# Fitting a helical minibinder to a TfoX N-terminal domain protein

This site asks a binder to cover exposed methionines and tyrosines while also satisfying the loop backbone and charged lysines beside them. Nonpolar and polar chemistry have to fit within a small area. The target is a bacterial TfoX N-terminal domain-containing protein, and the binder is a 77-residue miniprotein that meets it with helices 3 and 4.

Target sequence: MWEERLKIFDAIVAKCPRFERKGKSMIYTSANGHMFGLLNKAGEIGFRYSKEVQENYIKEFNSDYYKSYGAVMKGYVLIPSNMLTDLDKLAEYLNESYDYVMSLPPK

Starting binder: GEERRRAILRLLREAARVMGMSLRELRRSARSSDEMLMKTLEALEERGAPEARIKRFLEEWQIYDDDILRVIDEALR

Predicted structure:
């Protein structure tokens, strides 16, 4: 199951030429010194946004805060499994997350 | 504060030992805080650290956010 979810994560990132997947077992994307895409051990995908955008997407997707090891990851939206069939749309959401972290002070 | 700082530094030193290096060596090997976080998570997983400990580590890491490399560098002086 996790291997299948890694393939999905990589397929999303493959549609995004401005960044690449990092990590071996701890899978993420990072830009401007900020992480913004995650795959946890349960195979759940999370994308990071501003607080306001995060809260709006949680409502829109009928989803929840994203967790890693049970820790709520600030700004991350849990991508519900019913959205995983539309990779082009997920790439749009991940590109928006990239735009968000590029707007932050570099670190 | 200081209690949280000591807790995160202890976990980082422990992860470095699992990787066969000092905290100073781990700090030199990482180009960013993100890379250091992910290396540390991998080491804690390999060591079999309880999920609750990893959870607290992530919660504490997010409190420091942009300052974590500075906190480590100050500890290494």
């Amino acid at each position: 199951m996790w291997e299948e979810r890694l393939k999905i994560f990589d397929a999303i990132v493959a549609k995004c030429p401005r960044f690449e997947r990092k990590g071996k077992s701890m899978i993420y994307t990072s830009a401007n010194g900020h992480m913004f895409g995650l795959l946890n051990k349960a195979g759940e995908i999370g994308f990071r946004y501003s607080k306001e955008v995060q809260e709006n997407y949680i409502k829109e997707f009928n989803s929840d805060y994203y967790k890693s090891y049970g820790a709520v990851m600030k700004g991350y939206v849990l991508i519900p499994s019913n959205m995983l069939t539309d990779l082009d749309k997920l790439a749009e959401y991940l590109n928006e997350s990239y735009d968000y972290v590029m707007s932050l002070p570099p670190k | 504060g200081e209690e949280r700082r000591r807790a995160i530094l202890r976990l980082l030193r422990e992860a470095a030992r699992v990787m066969g290096m000092s905290l100073r060596e781990l700090r030199r090997s990482a180009r960013s805080s993100d890379e250091m976080l992910m290396k540390t998570l991998e080491a804690l997983e390999e060591r079999g650290a309880p999920e609750a400990r990893i959870k607290r580590f992530l919660e504490e890491w997010q409190i420091y956010d942009d300052d974590i490399l500075r906190v480590i560098d100050e500890a290494l002086r």

All structures and binding outcomes here come from computational prediction, and none is measured.

## Round 1: D34F and M38F

With D34F and M38F on helix 3, the modelled interface deteriorates. Binder D34 hydrogen-bonds to target S30 and the M35 backbone, and phenylalanine trades those bonds for packing. F38 keeps the methionine's target partners, M26, Y28 and M35. Lost hydrogen bonds or added bulk could be responsible, and the start remains the working design.

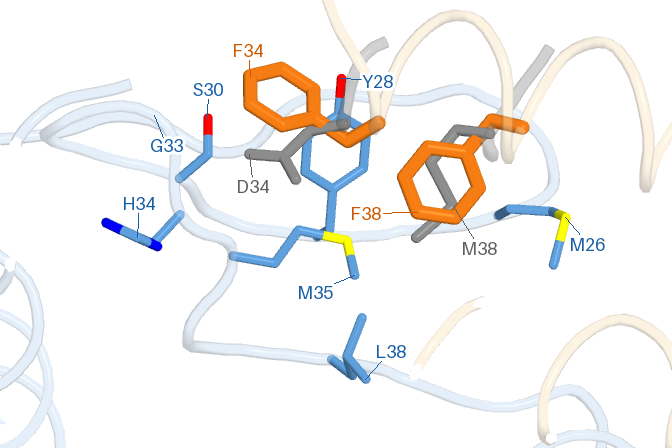
D34F and M38F near target M26, Y28, S30 and M35, with old side chains gray, new ones orange and target residues blue. Here and below, any dashes link polar atoms that lie close in one sampled model; the description keeps to bonds found in a majority of the models.

## Round 2: L41V and K55I

L41V with K55I comes out far behind in the prediction. Valine still reaches target M26, but I55 lies against target Y69 instead of G70 and A71. Binder D34 also loses its bond to target S30. Both new residues are beta-branched, which may suit these helical positions poorly.

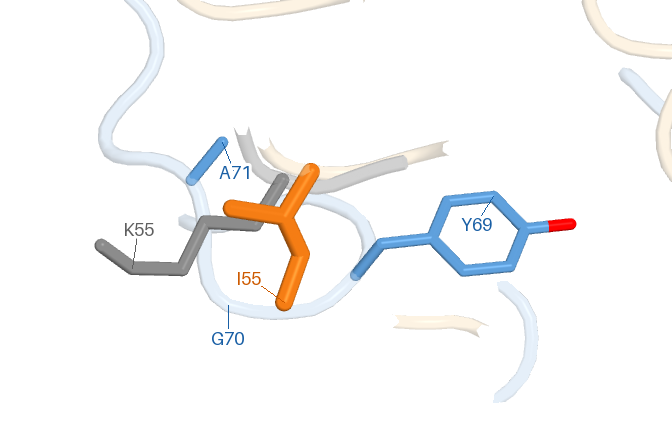
K55I beside target Y69, G70 and A71.

## Round 3: L37H, E42D and D65F

Together, L37H, E42D and D65F give a better predicted binder, which becomes the working design. Where E42 hydrogen-bonds only to target S25, D42 engages the backbone of K24, S25 and M26. F65 replaces a salt bridge to target K107 with packing against K107 and H34, while H37 only grazes target M35. Either the backbone bonds or the aromatic packing could explain the gain.

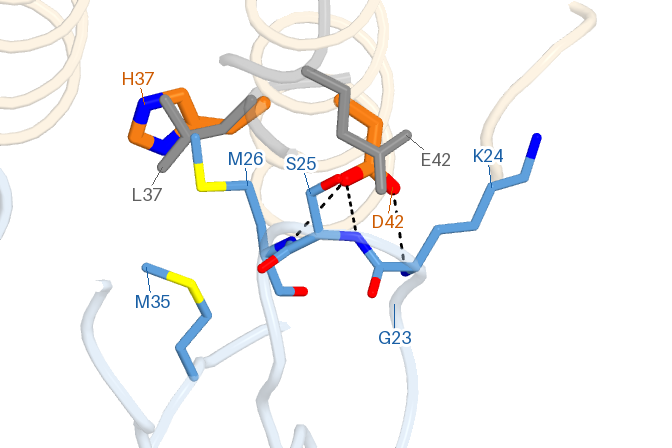
E42D and L37H with target K24, S25, M26 and M35.

## Round 4: D42R and E51W

D42R plus E51W is computed to be strongly unfavorable, with no reliable placement of the binder. The pair removes the acid that bonds to the target's K24–M26 backbone and another that pairs with target K41. Putting arginine near target K24 may add repulsion.

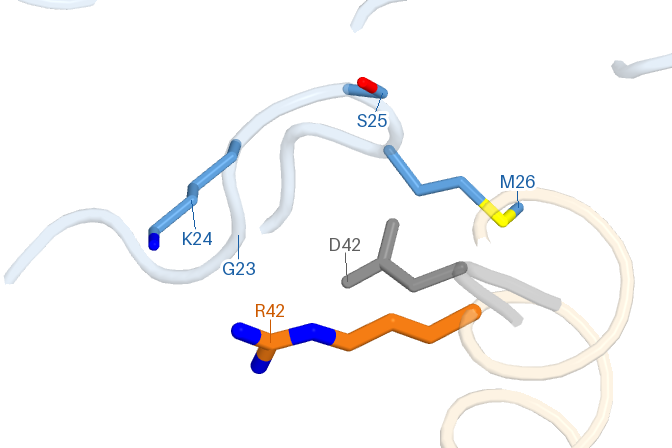
D42R at the target's G23–M26 loop.

## Round 5: K55L

K55L alone makes a far poorer predicted binder. In the working design, K55 lies along target Y69, G70 and A71 without a salt bridge, yet the leucine variant has no dependable bound structure. Lysine's long, flexible chain may fit this turn in a way that a branched one cannot.

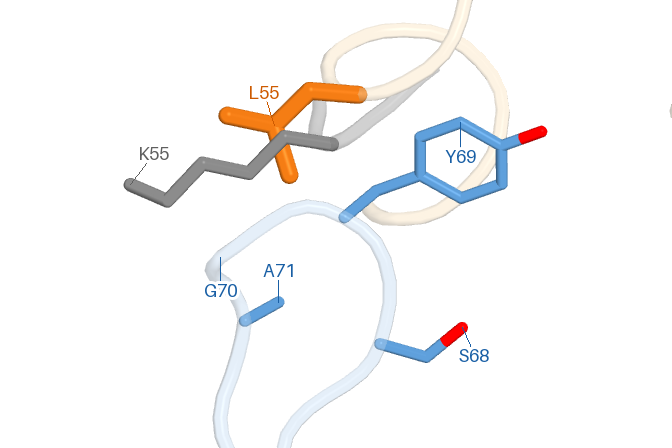
K55L next to the target's S68–A71 loop.

## Round 6: D42G and I54E

The modelled interface deteriorates sharply under D42G and I54E, and the binding geometry becomes uncertain. Glycine has no side chain to bond to the target's K24–M26 backbone and tends to weaken helices. Glutamate puts a charge where I54 rests against target Y69. Either could be costly.

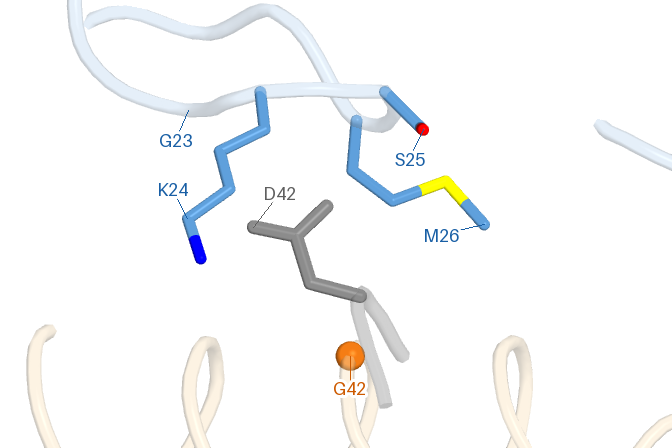
D42G near target G23–M26, with the variant laid onto the earlier design's pose.

## Round 7: D34Y, L41M and Q62I

The combination of D34Y, L41M and Q62I falls far behind in the prediction, leaving no trustworthy contacts to read. In the working design, D34 bonds to target S30, L41 touches target M26, and Q62 bonds to the backbone of target V72 and K74. Isoleucine's side chain cannot replace those backbone bonds, one plausible cost among several.

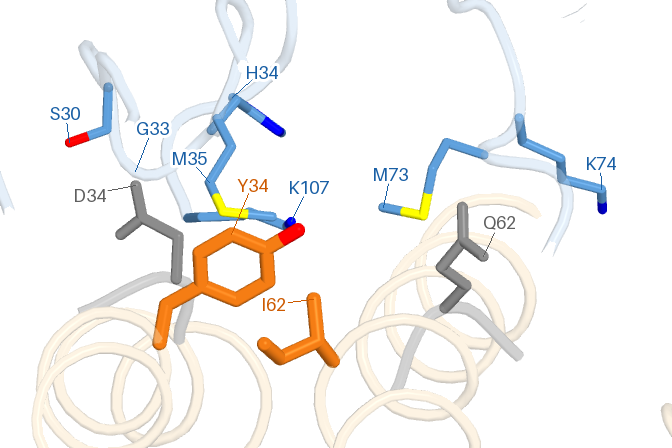
D34Y and Q62I with target S30, H34, M35, M73 and K74.

## Round 8: D42E

On its own, D42E improves the modelled interface, so it joins H37 and F65 in the working design. Glutamate keeps the bonds to the target's K24–M26 backbone, and its extra methylene may let it make them with less strain. Nearby, binder E45 exchanges a salt bridge with target K41 for a hydrogen bond to S25. This reversal suggests that round 3's gain comes from the other changes made there.

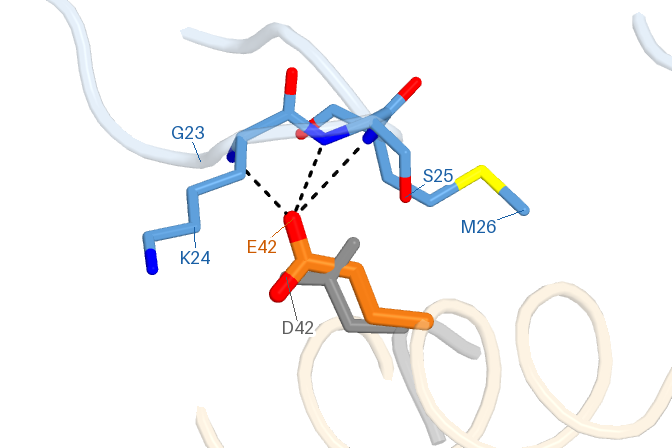
D42E against target K24, S25 and M26.

## Round 9: E42W and E51Q

E42W and E51Q yield a much poorer predicted binder. Tryptophan merely brushes target S25 and M26, giving up glutamate's backbone bonds. Q51 stays on target Y69 but loses the salt bridge to K41. A large ring appears to be no substitute for a well-placed hydrogen-bond acceptor, although both changes may contribute.

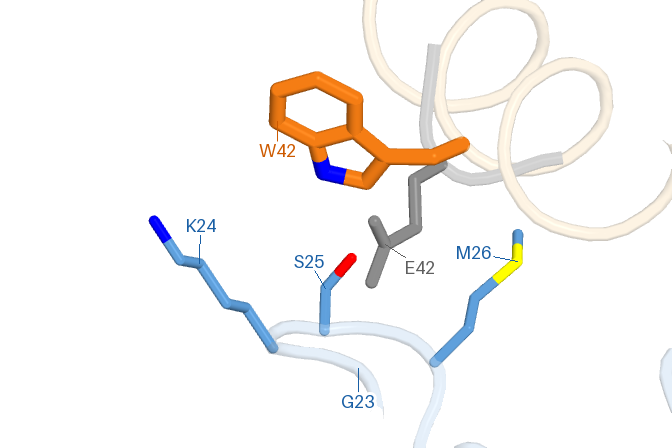
E42W beside the target's G23–M26 loop.

## Round 10: L58F and D66K

Pairing L58F with D66K is computed to be very unfavorable. F58 retains leucine's target neighbors, S68, Y69, A71 and M73. K66 loses both the salt bridge and the backbone hydrogen bond with target K107. Charge reversal is the more visible suspect, but the ring may also fit poorly.

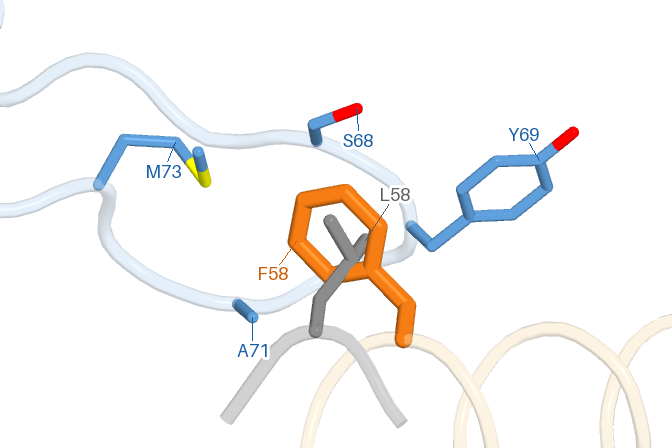
L58F among target S68, Y69, A71 and M73.

## Round 11: E51A, I54V and L58F

With E51A, I54V and L58F, the design comes out far behind in the prediction. A51 loses hold of target K41 and Y69, while V54 and F58 keep their partners. Binder K55 leaves target A71, and binder Q62 loses its bond to target V72, hinting that helix 4 sits differently.

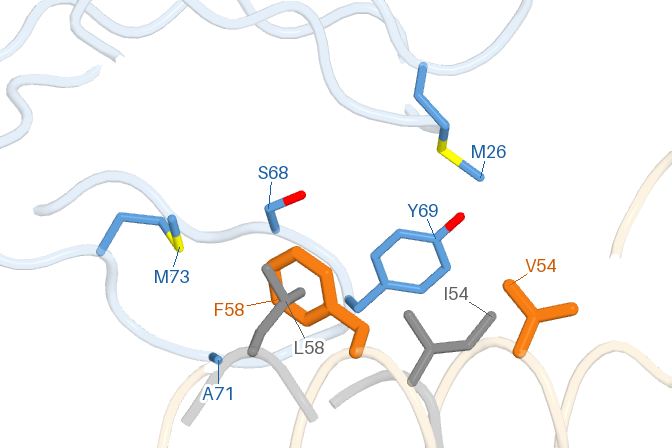
L58F and I54V with target S68, Y69, A71 and M73.

## Round 12: M38F, E42N and I54V

The modelled interface deteriorates greatly with M38F, E42N and I54V. F38 loses contact with target M35, and N42 bonds only to target S25 rather than along the loop backbone. V54 still meets target Y69. A neutral amide probably holds this loop less well than a carboxylate, though its effect is not isolated.

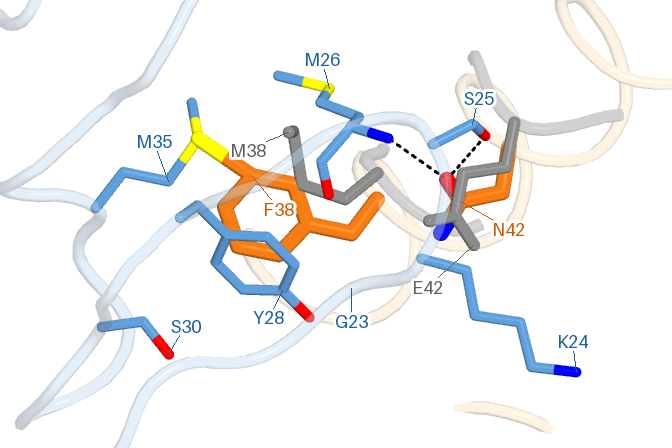
M38F and E42N near target S25, M26, Y28 and M35.

## Round 13: K55W and F65D

K55W combined with F65D is a far poorer predicted binder. Tryptophan covers the same Y69–A71 stretch of the target as lysine. D65 recovers the original salt bridge to target K107 but gives up packing against H34 and K107. The result fits a preference for phenylalanine at 65, lysine at 55, or both.

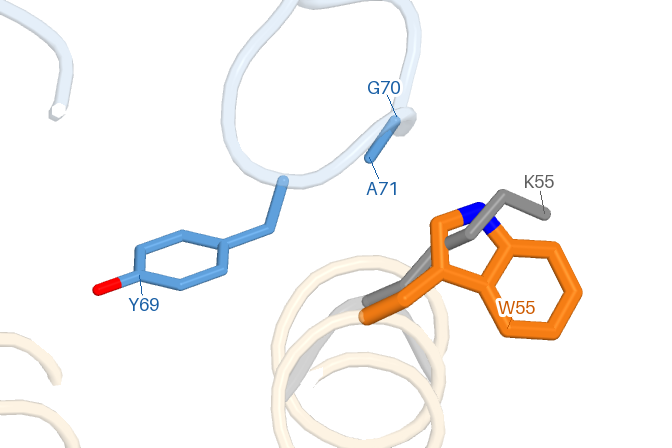
K55W over target Y69, G70 and A71.

## Round 14: I54T, K55S and L58D

I54T, K55S and L58D are computed to be highly unfavorable together, and no convincing complex emerges. The original side chains cover target S68–A71 and M73. Their small polar replacements probably strip away too much hydrocarbon, with D58 also bringing charge into a packed spot.

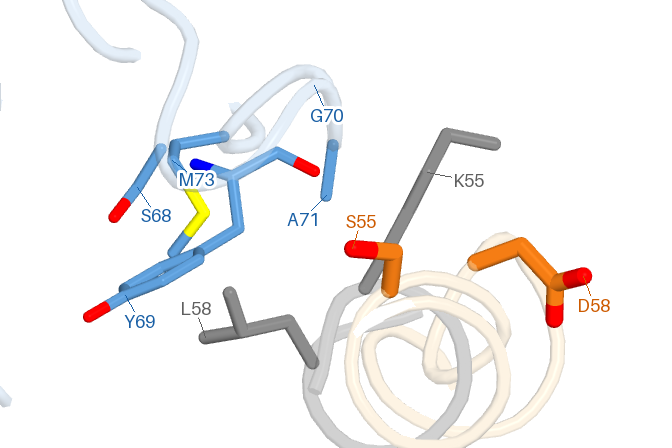
L58D and K55S near target S68–A71 and M73, with the variant superimposed on the earlier design's pose.

## Round 15: M38A, L41A and E42L

The prediction puts M38A, L41A and E42L far behind the working design. A38 no longer reaches target Y28, and A41 touches target Y69 instead of M26. L42 rests against target S25 without the backbone bonds. Helix 3 thus gives up packing and polar contacts at once, and both losses may matter.

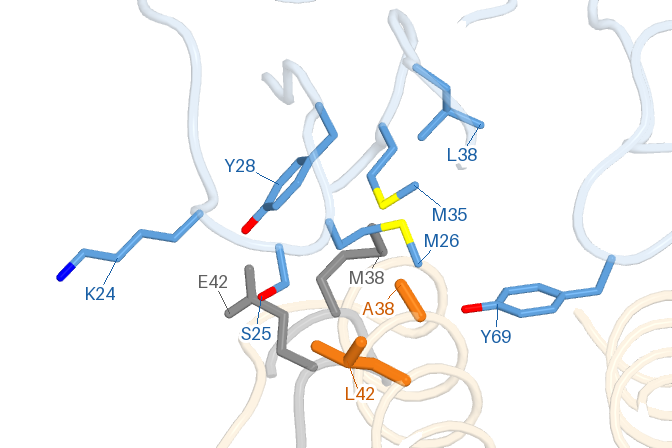
E42L and M38A with target S25, M26, Y28 and M35.

## Round 16: I54L, E60A and F65E

After I54L, E60A and F65E, the modelled interface deteriorates severely. L54 remains on target Y69, and binder position 60 has no stable target contact in either form. E65 leaves target H34 and only skims K107, despite their opposite charges. Losing the ring is a plausible cause, as is the altered shape at 54.

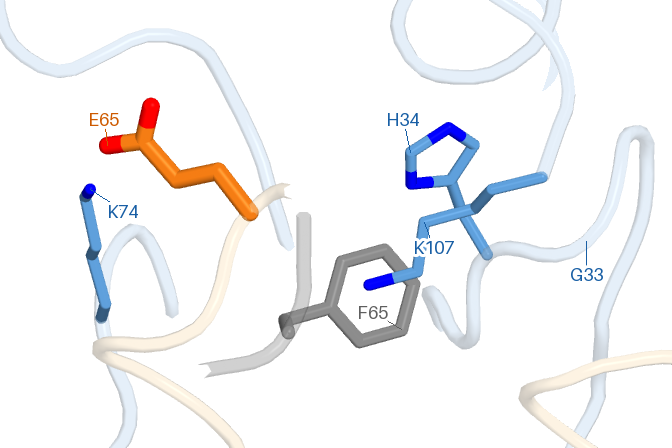
F65E near target H34, K74 and K107.

## Round 17: D34V and H37L

D34V with H37L comes out ahead in the prediction, and both enter the working design. Valine gives up the hydrogen bond to target S30 and the contact with G33, keeps H34 and M35, and adds Y28. L37, like histidine, hardly reaches target M35. A compact nonpolar residue may suit this patch better than a partly buried acid, though leucine's helix preference could also help.

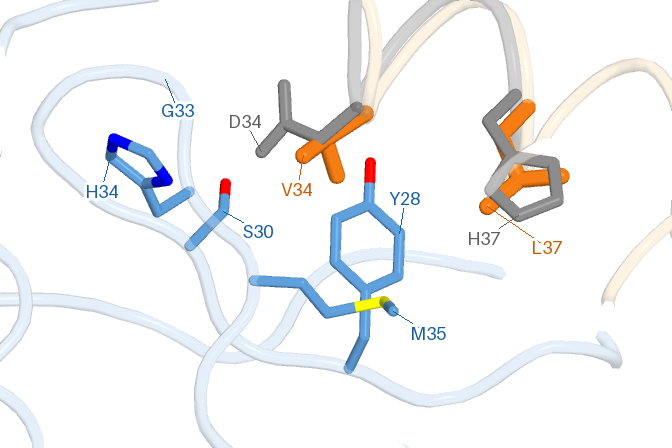
D34V and H37L with target Y28, S30, H34 and M35.

## Round 18: L58Y and L69V

L58Y and L69V produce a poorer predicted binder and are not kept. Y58 retains target A71 and M73 but swaps S68 for Y69, while binder V69 loses a faint contact with target K107. Target Y69 now meets binder M38 and L41 instead of E45 and E51, suggesting that the new ring displaces it.

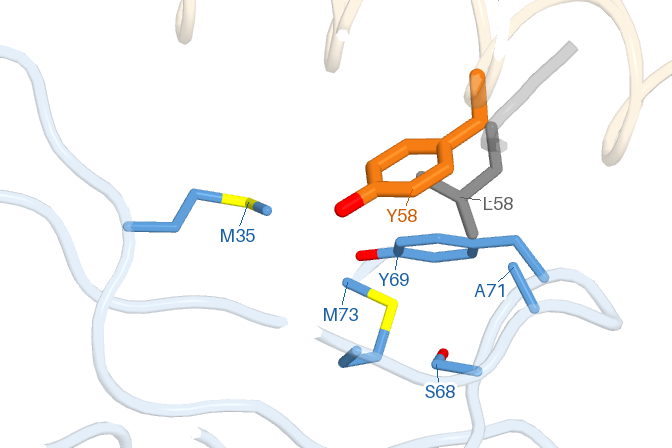
L58Y among target S68, Y69, A71 and M73.

## What the predictions favor at this site

The best design overall comes from round 17: GEERRRAILRLLREAARVMGMSLRELRRSARSSVEMLMKTLEALEERGAPEARIKRFLEEWQIYFDDILRVIDEALR

It is a far better predicted binder than the start. Because positions 37 and 42 return to their original residues, it differs only by D34V and D65F, neither of which is tested alone.

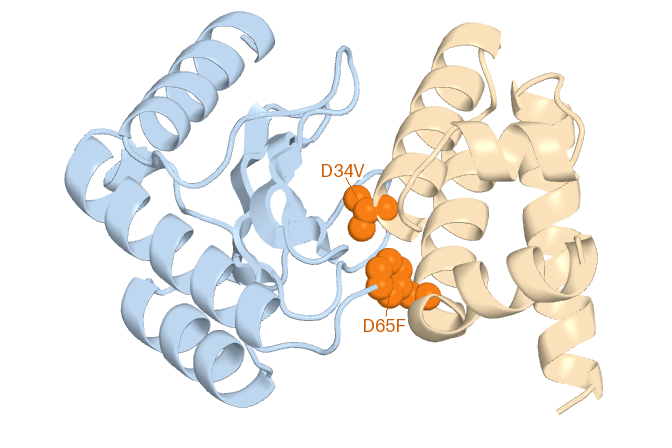
The final complex, with the target pale blue, the binder pale orange and the D34V and D65F side chains as orange spheres.

On helix 3, the predictions favor nonpolar V34, M38 and L41 over the patch formed by target M26, Y28 and M35. Beside them, position 42 calls for a carboxylate facing the target's K24–M26 backbone, with glutamate ahead of aspartate. Binder E45 adds polar contacts to target K41 and Y69.

On helix 4, they favor E51, I54, K55 and L58 along the target's S68–M73 loop, with Q62 bonding to the backbone of target V72 and K74. Aromatic F65 and acidic D66 meet target K107.

Variants fare worse in the predictions when they remove the acid at 42 or 51, replace K55, reverse the charge at 66, or put aromatic rings at 34, 38 or 58. Only the preferences for E42 over aspartate and K55 over leucine rest on single changes, so the rest should be read as inferences from combinations.